# Reading a nanobody interface on a HicB-like antitoxin

The nanobody covers a helix of the target, a HicB-like antitoxin domain-containing protein, along with neighbouring strand and loop residues. The helix presents a row of acidic side chains beside a hydrophobic patch.

Target sequence: MSRYSMIIQWSDEDQLFLVTIPEFSDRVIMPCTHGKTREDAIRSGEEVIEMYLEAWQAEGESIPEPSTLQIA

Starting nanobody: QVQLVESGGGMVQPGGSLRLSCAASGFTFSFAWMSWVRRAPGKGPEWVSDISIKGSNIYYADSVKGRFTISRDNAKNTLYLQMNSLKPEDTALYYCVKTSFSPTRPLYSWGQGTQVTVSS

The predicted pose of the binder on its target:
């Protein structure tokens, strides 16, 4: 199970929930995927995480570290 | 260059089945949401189905739910549409369509289409 974050936001223009993966934002244009429901958006986000991790591993690229929750 | 080549169309009687294929090249297939869109004679394009990059999300137009099944094989760079219980209203040119990664600014690339004709 990956520990990457997802930000899921409703878009009135698209009528979809859009997904941002903050740990990937330096390398990937965000939002990166979507779903008609929050549950669908989560599933699509997991697909994107798997796809980029596989691509980066195949290319020998570094892997972004998952963010740790910071509580002041 | 994005290339999308549809096949598997033909003539079939009502109640019959066809399986459409779309061979994709010129882009990373596993990064793209894919769609089927059809155009009936004298009509504009009608969306049929969408599939997410690994198939975890699949959507259908109400007119085809329960009869059509979209699928993909990312190892073969191929999109499929299984069409069962075909009706004369399904007669159309069926297009394979690549959609963008970004839902807020979709970019579409279209194949040439494959003709499906359902008649007695």
């Amino acid at each position: 199970m990956s520990r990457y974050s997802m930000i899921i936001q409703w878009s009135d223009e698209d009528q979809l929930f859009l997904v941002t993966i903050p740990e990937f934002s330096d390398r990937v244009i965000m939002p990166c995927t979507h779903g008609k429901t929050r549950e669908d958006a989560i599933r699509s986000g997991e697909e994107v995480i798997e796809m980029y991790l596989e691509a980066w591993q195949a290319e020998g690229e570094s892997i972004p570290e998952p963010s740790t929750l910071q509580i002041a | 260059q994005v290339q999308l080549v549809e096949s598997g169309g033909g003539m079939v009687q009502p109640g019959g089945s066809l399986r459409l294929s779309c061979a994709a090249s010129g882009f990373t297939f596993s990064f793209a949401w894919m769609s089927w869109v059809r155009r009936a004679p004298g009509k504009g394009p009608e969306w049929v189905s969408d599939i997410s990059i690994k198939g975890s999300n699949i959507y259908y137009a109400d007119s085809v739910k329960g009869r059509f099944t979209i699928s993909r094989d990312n190892a073969k760079n191929t999109l499929y549409l299984q069409m069962n219980s075909l009706k004369p209203e399904d007669t159309a040119l069926y297009y394979c369509v690549k959609t963008s990664f970004s839902p807020t600014r979709p970019l579409y690339s279209w194949g040439q289409g494959t003709q499906v004709t359902v008649s007695s």

Every structure here is computed, and every verdict on binding comes from a predicted interface, not a measurement. Numbering is sequential along each chain, without an antibody scheme.

Initially, the binder's CDR2 makes most of the contacts, many with target E47, while F31 and W33 contribute from CDR1. Each variant is compared with the parent sequence, the best design up to that point.

## Variant 1

With I53->L, N57->K and T104->R, predicted affinity goes down sharply. In the parent's CDR2, I53 rests against target E47, V48 and M51, while N57 hydrogen-bonds to target R43, S44 and the D40 backbone. Binder T104, in CDR3, has no stable contact. The variant cannot be placed reliably. A long, positive lysine may fit poorly beside target R43, though the swaps are not tested separately.

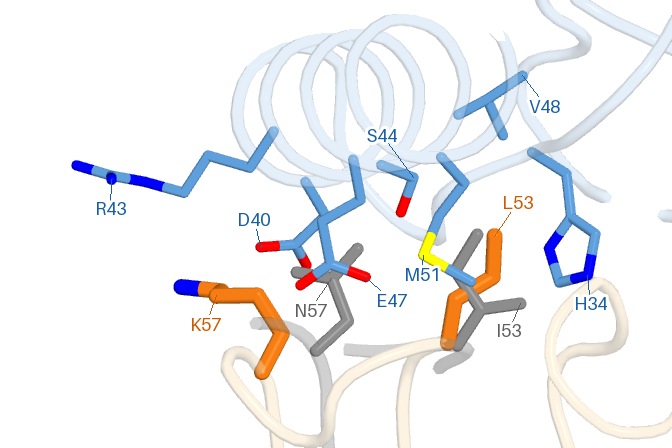
I53->L and N57->K near target D40, R43, S44, E47 and M51, with old side chains gray, new ones orange and target residues blue. Throughout, dashed lines are the polar contacts of just the one model drawn; some don't hold up in repeat predictions, and the text doesn't count them.

## Variant 2

Between the parent sequence and the Y59->A, T104->V variant, the better predicted binder is the parent. Binder Y59 lies against target K36 and D40, hydrogen-bonding to D40 and the K36 backbone. Alanine has neither ring nor hydroxyl, a plausible cost, although the variant's binding position is uncertain.

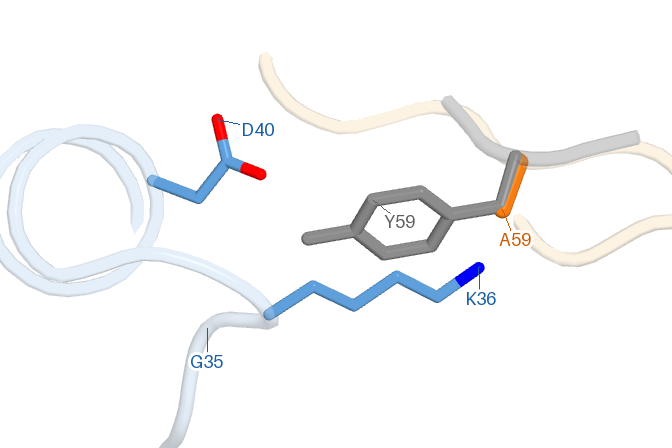
Y59->A beside target G35, K36 and D40.

## Variant 3

If N57->Y with P103->G is tested, it is expected to come out far behind the parent sequence. No dependable complex emerges. Tyrosine probably cannot reproduce the small amide's hydrogen bonds to the target helix. Binder P103 has no consistent partner, but glycine could loosen CDR3.

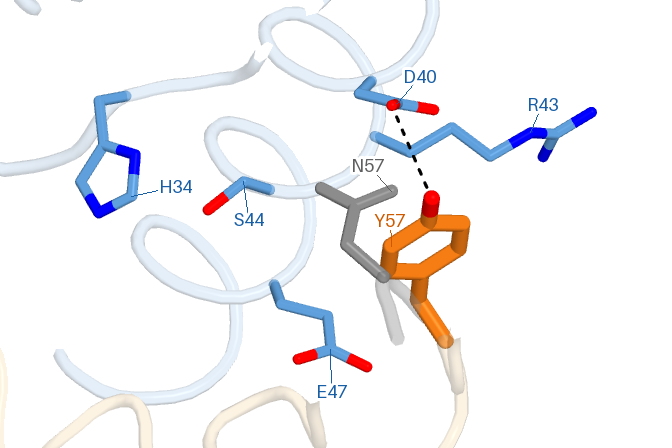
N57->Y among target H34, D40, R43 and S44.

## Variant 4

As a result of N57->D, Y59->I and P103->Q, much predicted affinity is lost. Two hydrogen-bonding partners of target D40 change together, and the new contacts are unresolved. Aspartate matches asparagine in size, but lacks its side-chain hydrogen-bond donor and may repel D40.

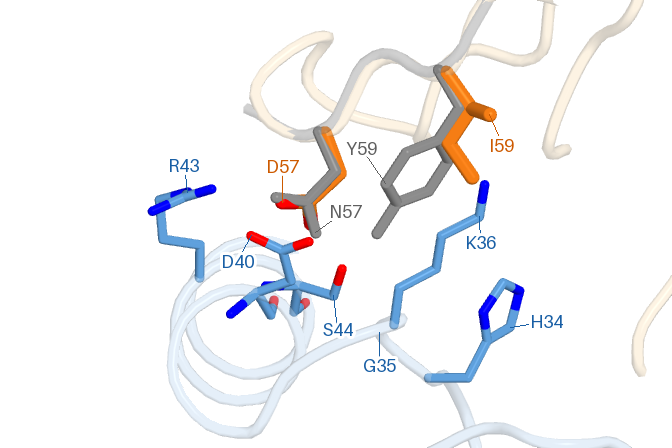
N57->D and Y59->I, overlaid on the parent's pose, near target K36, D40, R43 and S44.

## Variant 5

The I53->P, F101->Y variant outperforms the parent sequence in modelled binding. Proline keeps contact with target M51 but gives up those with E47 and V48. In CDR3, Y101 settles against target C32, where phenylalanine has no lasting contact. Binder P103 now meets target L16, and binder T104 gains a backbone hydrogen bond with target D14. Engaging CDR3 may explain the gain, but neither swap can be credited alone. Both carry forward into the new parent sequence.

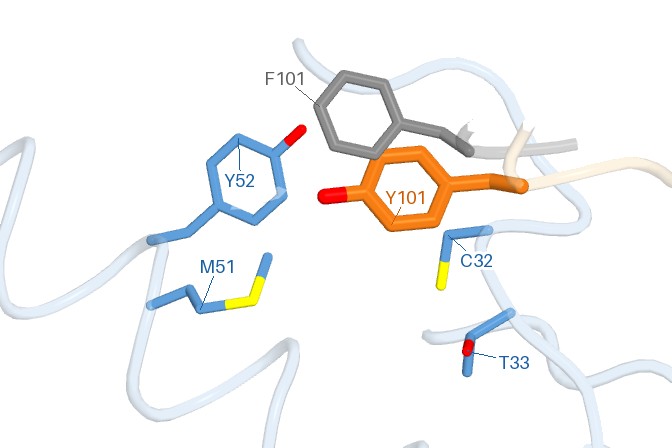
F101->Y with target C32, T33, M51 and Y52.

## Variant 6

Predicted affinity for the S30->Y, S56->T, S102->L variant goes down. Binder S30 only grazes target M51, whereas tyrosine presses against it and hydrogen-bonds to target E54. Binder T56 keeps the hydrogen bonds to target E47 but trades a backbone bond with R43 for packing. Binder L102 loses serine's faint touch on target P31. With further contacts gained at target E47 and H34, the contacts do not readily explain the decline.

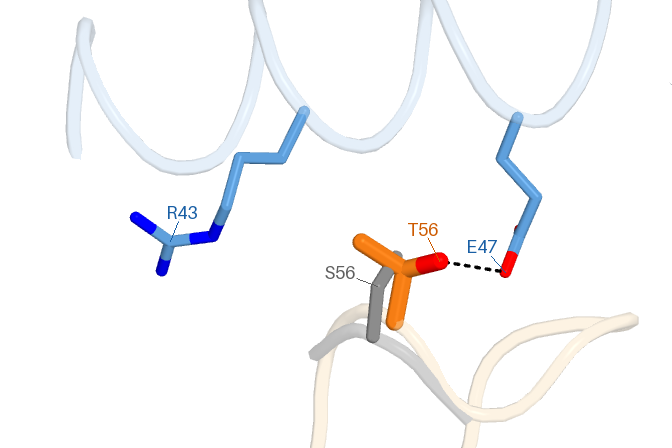
S56->T beside target R43 and E47.

## Variant 7

Of the parent sequence and the W33->T, N57->L variant, the parent is predicted to bind far better. Binder W33 hydrogen-bonds to target T33 and leans on H34, both in a strand. The variant has no trustworthy placement. Threonine is probably too short to replace the indole, and leucine cannot supply asparagine's side-chain hydrogen bonds.

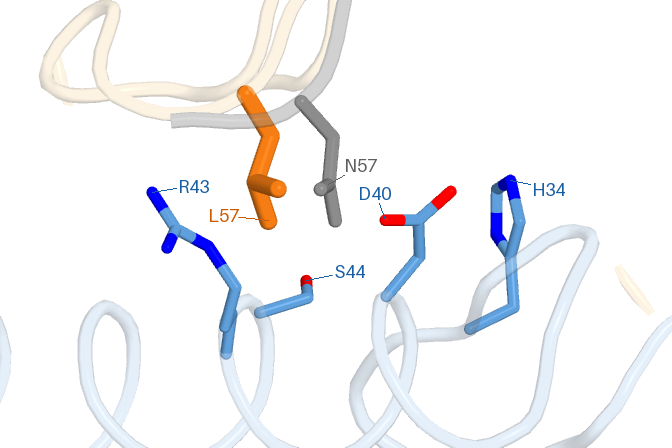
N57->L near target H34, D40, R43 and S44.

## Variant 8

A variant carrying S30->R, F31->I and Y101->H is expected to finish far behind the parent sequence. In the parent, F31 contacts target M51 and Y52, Y101 contacts target C32, and S30 is peripheral. The new arrangement is uncertain, but isoleucine and histidine may cover these surfaces less well than the larger rings they replace.

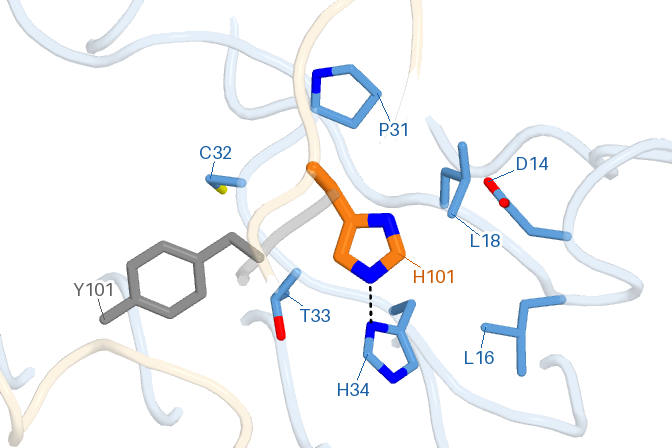
Y101->H with target P31, C32, T33 and H34.

## Variant 9

Together, F31->L, S56->D and Y101->F cost a great deal of computed affinity and leave no convincing bound arrangement. Binder S56 hydrogen-bonds to target E47, so aspartate would plausibly bring two negative charges together. The other swaps remove an aromatic ring beside target M51 and a hydroxyl from the residue contacting target C32, and either could contribute.

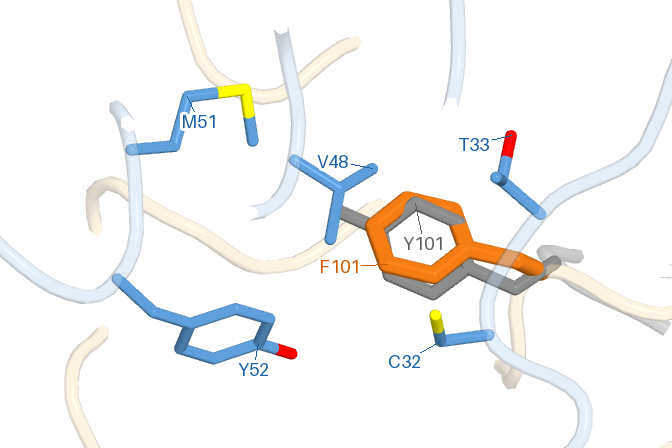
Y101->F near target C32, T33, M51 and Y52.

## Variant 10

In predicted binding, the S52->G, T104->S variant underperforms the parent sequence by a wide margin. Binder S52 hydrogen-bonds to target E47, and binder T104 sits against the target loop at E13 and D14. The swaps remove a hydroxymethyl and a methyl group, respectively. Either small group may matter, but the complex is too uncertain to say which.

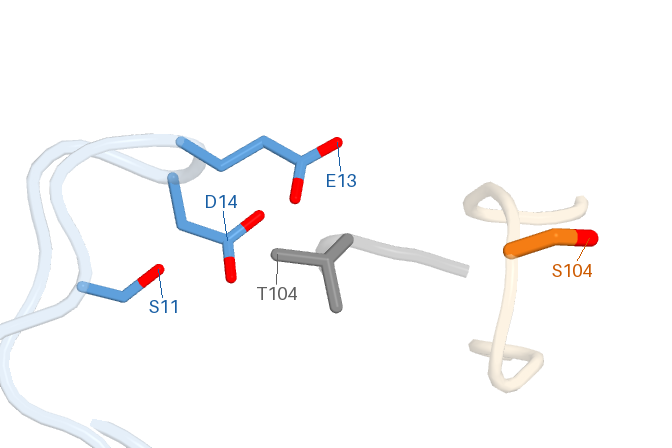
T104->S, overlaid on the parent's pose, beside target S11, E13 and D14.

## Variant 11

Computed affinity falls steeply with N57->D and Y101->Q. The variant's contacts cannot be assigned reliably. As in variant 4, an acid replaces the amide that bonds to the target D40 backbone, which is consistent with repulsion near that acidic residue. Glutamine also removes the ring next to target C32.

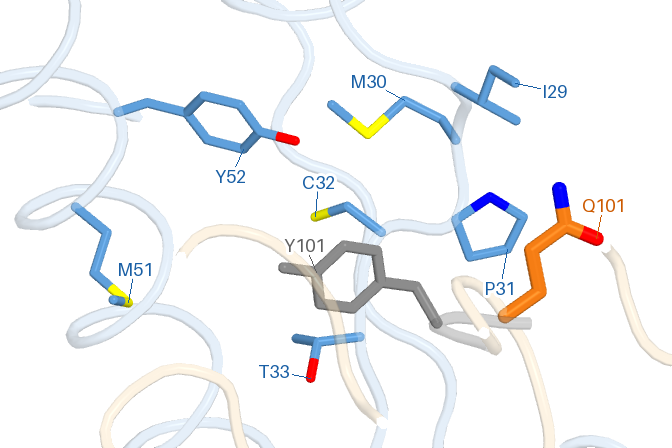
Y101->Q among target P31, C32, T33, M51 and Y52.

## Variant 12

Comparing the K54->Y, Y59->W, Y101->S variant with the parent sequence, the stronger predicted binder is the parent. Binder K54 forms salt bridges with target E50 and E54; tyrosine touches both and hydrogen-bonds to E54, but carries no charge. Binder W59 retains only packing against target K36, and binder S101 scarcely reaches target C32 and T33. CDR3 also loses its L16 contact and D14 hydrogen bond on the target. These losses seem to outweigh a new contact between binder F31 and target A55.

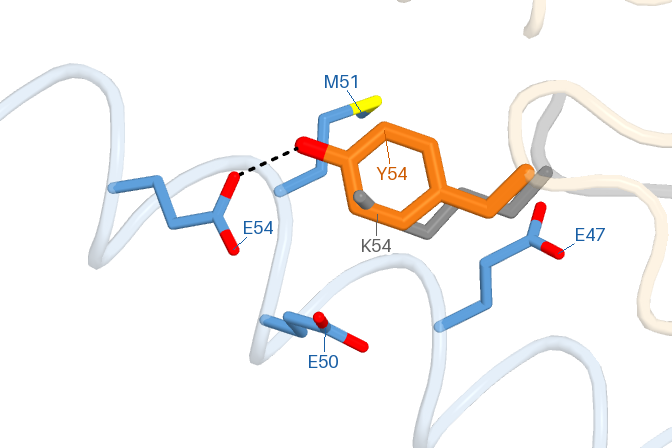
K54->Y beside target E47, E50, M51 and E54.

## Variant 13

If tested, F31->R with T104->S is predicted to trail the parent sequence badly. No reliable binding position is found. Arginine would bring charge to the hydrophobic patch at target M51 and Y52, which probably suits phenylalanine better. Serine again trims the side chain facing target E13 and D14, so the cause remains ambiguous.

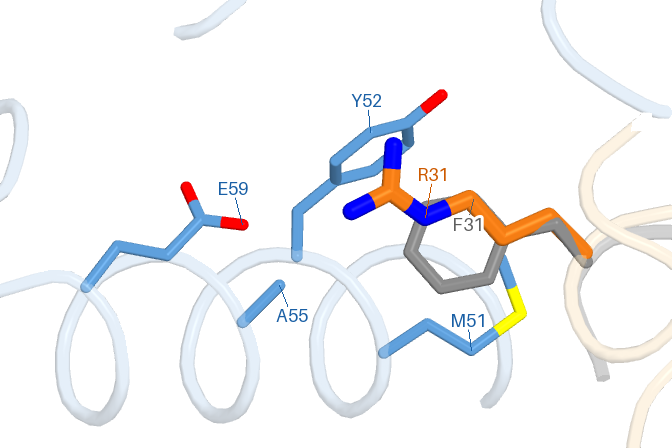
F31->R near target M51, Y52, A55 and E59.

## Variant 14

As a result of S30->N and W33->E, expected affinity drops greatly, and the binder's placement becomes unclear. Since binder S30 only brushes target M51, losing tryptophan is the likelier cause. Glutamate offers neither a broad ring for target H34 nor the indole's hydrogen-bond donor for target T33.

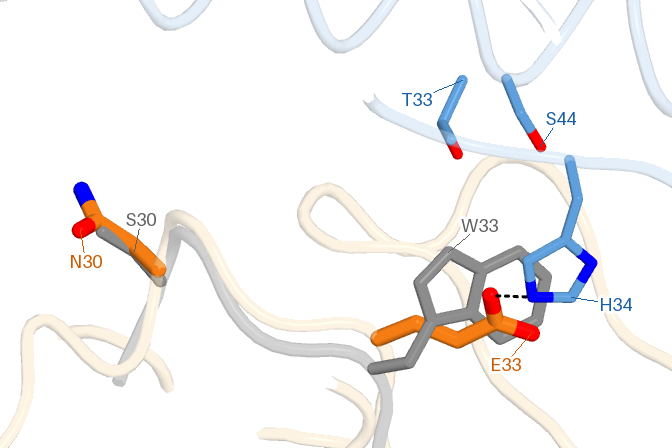
W33->E and S30->N with target T33, H34 and S44.

## Variant 15

Modelled binding of the F31->R, Y101->F variant falls far short of the parent sequence. The parent's contacts with target M51, Y52 and C32 cannot be confirmed in the variant. Arginine at binder position 31 is again suspect, but Y101->F also appears in variant 9, so the lost hydroxyl cannot be dismissed.

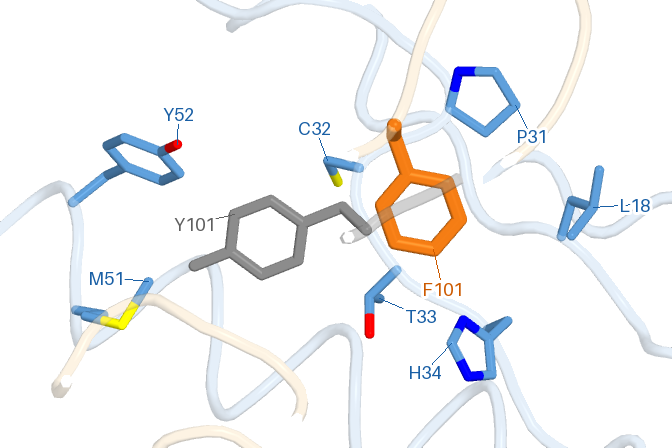
Y101->F among target L18, P31, C32, T33 and H34.

## Variant 16

Predicted affinity for the K54->R, S102->T variant goes up. Arginine keeps lysine's salt bridges to target E50 and E54, while threonine skims target I29 and M30 as well as P31. CDR3 contacts shift: Y101 hydrogen-bonds to target H34 and R105 pairs with target E13, while P103 leaves target L16 and T104 loses its bond to target D14. Binder P53 also gains packing against target E47. The new polar contacts may underlie the improvement, though neither swap is isolated. Both join the parent sequence.

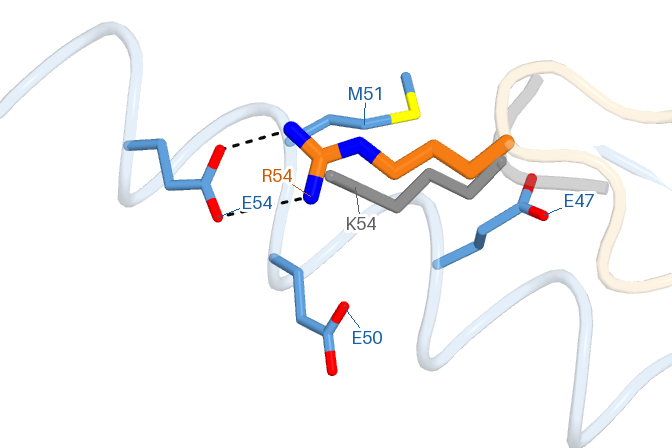
K54->R beside target E47, E50, M51 and E54.

## Variant 17

Of the parent sequence and the F31->Y, G55->H, P106->L variant, the better predicted binder is the variant. Tyrosine preserves aromatic packing against target M51 and Y52, and histidine retains glycine's backbone bond with target E47. Leucine keeps proline's contact with target D14 and adds a backbone hydrogen bond, perhaps because it has the backbone NH that proline lacks. Binder R105 loses a salt bridge to that same aspartate. The individual contributions are unknown, and all three swaps carry forward.

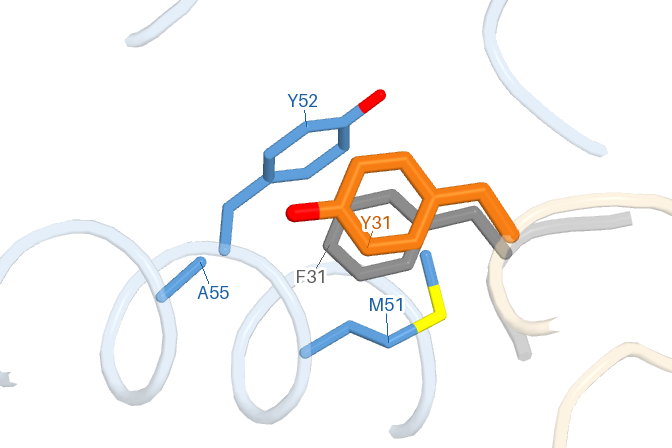
F31->Y near target M51, Y52 and A55.

## What the predictions favor

Variant 17 is the best design overall, predicted to bind far better than the start. It carries F31->Y, I53->P, K54->R, G55->H, F101->Y, S102->T and P106->L.

Final nanobody: QVQLVESGGGMVQPGGSLRLSCAASGFTFSYAWMSWVRRAPGKGPEWVSDISPRHSNIYYADSVKGRFTISRDNAKNTLYLQMNSLKPEDTALYYCVKTSYTPTRLLYSWGQGTQVTVSS

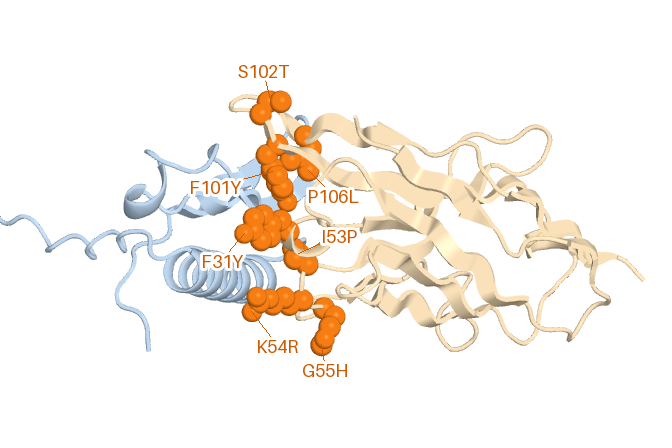
The final complex, with the target pale blue, the binder pale orange and side chains differing from the start as orange spheres.

Because every variant combines swaps, preferences at single positions are inferences. Along the target helix, the predictions favor compact hydrogen-bonding side chains in CDR2: S52 and S56 for target E47, and N57 for target D40, R43 and S44. They also favor tyrosine at binder position 59 beside target K36 and D40, and a positive charge at position 54 facing target E50 and E54.

Aromatic binder residues surround this polar centre, with phenylalanine or tyrosine at 31 on target M51 and Y52, W33 on target T33 and H34, and Y101 along target P31 to H34. Binder P53 adds packing on the helix, while R105 and L106 hold the target's acidic loop at E13 and D14.

The predictions argue against replacing binder N57, W33 or Y59, removing the ring at 31 or the hydroxyl at 52, exchanging Y101, or placing acids at 56 or 57 against an already acidic helix.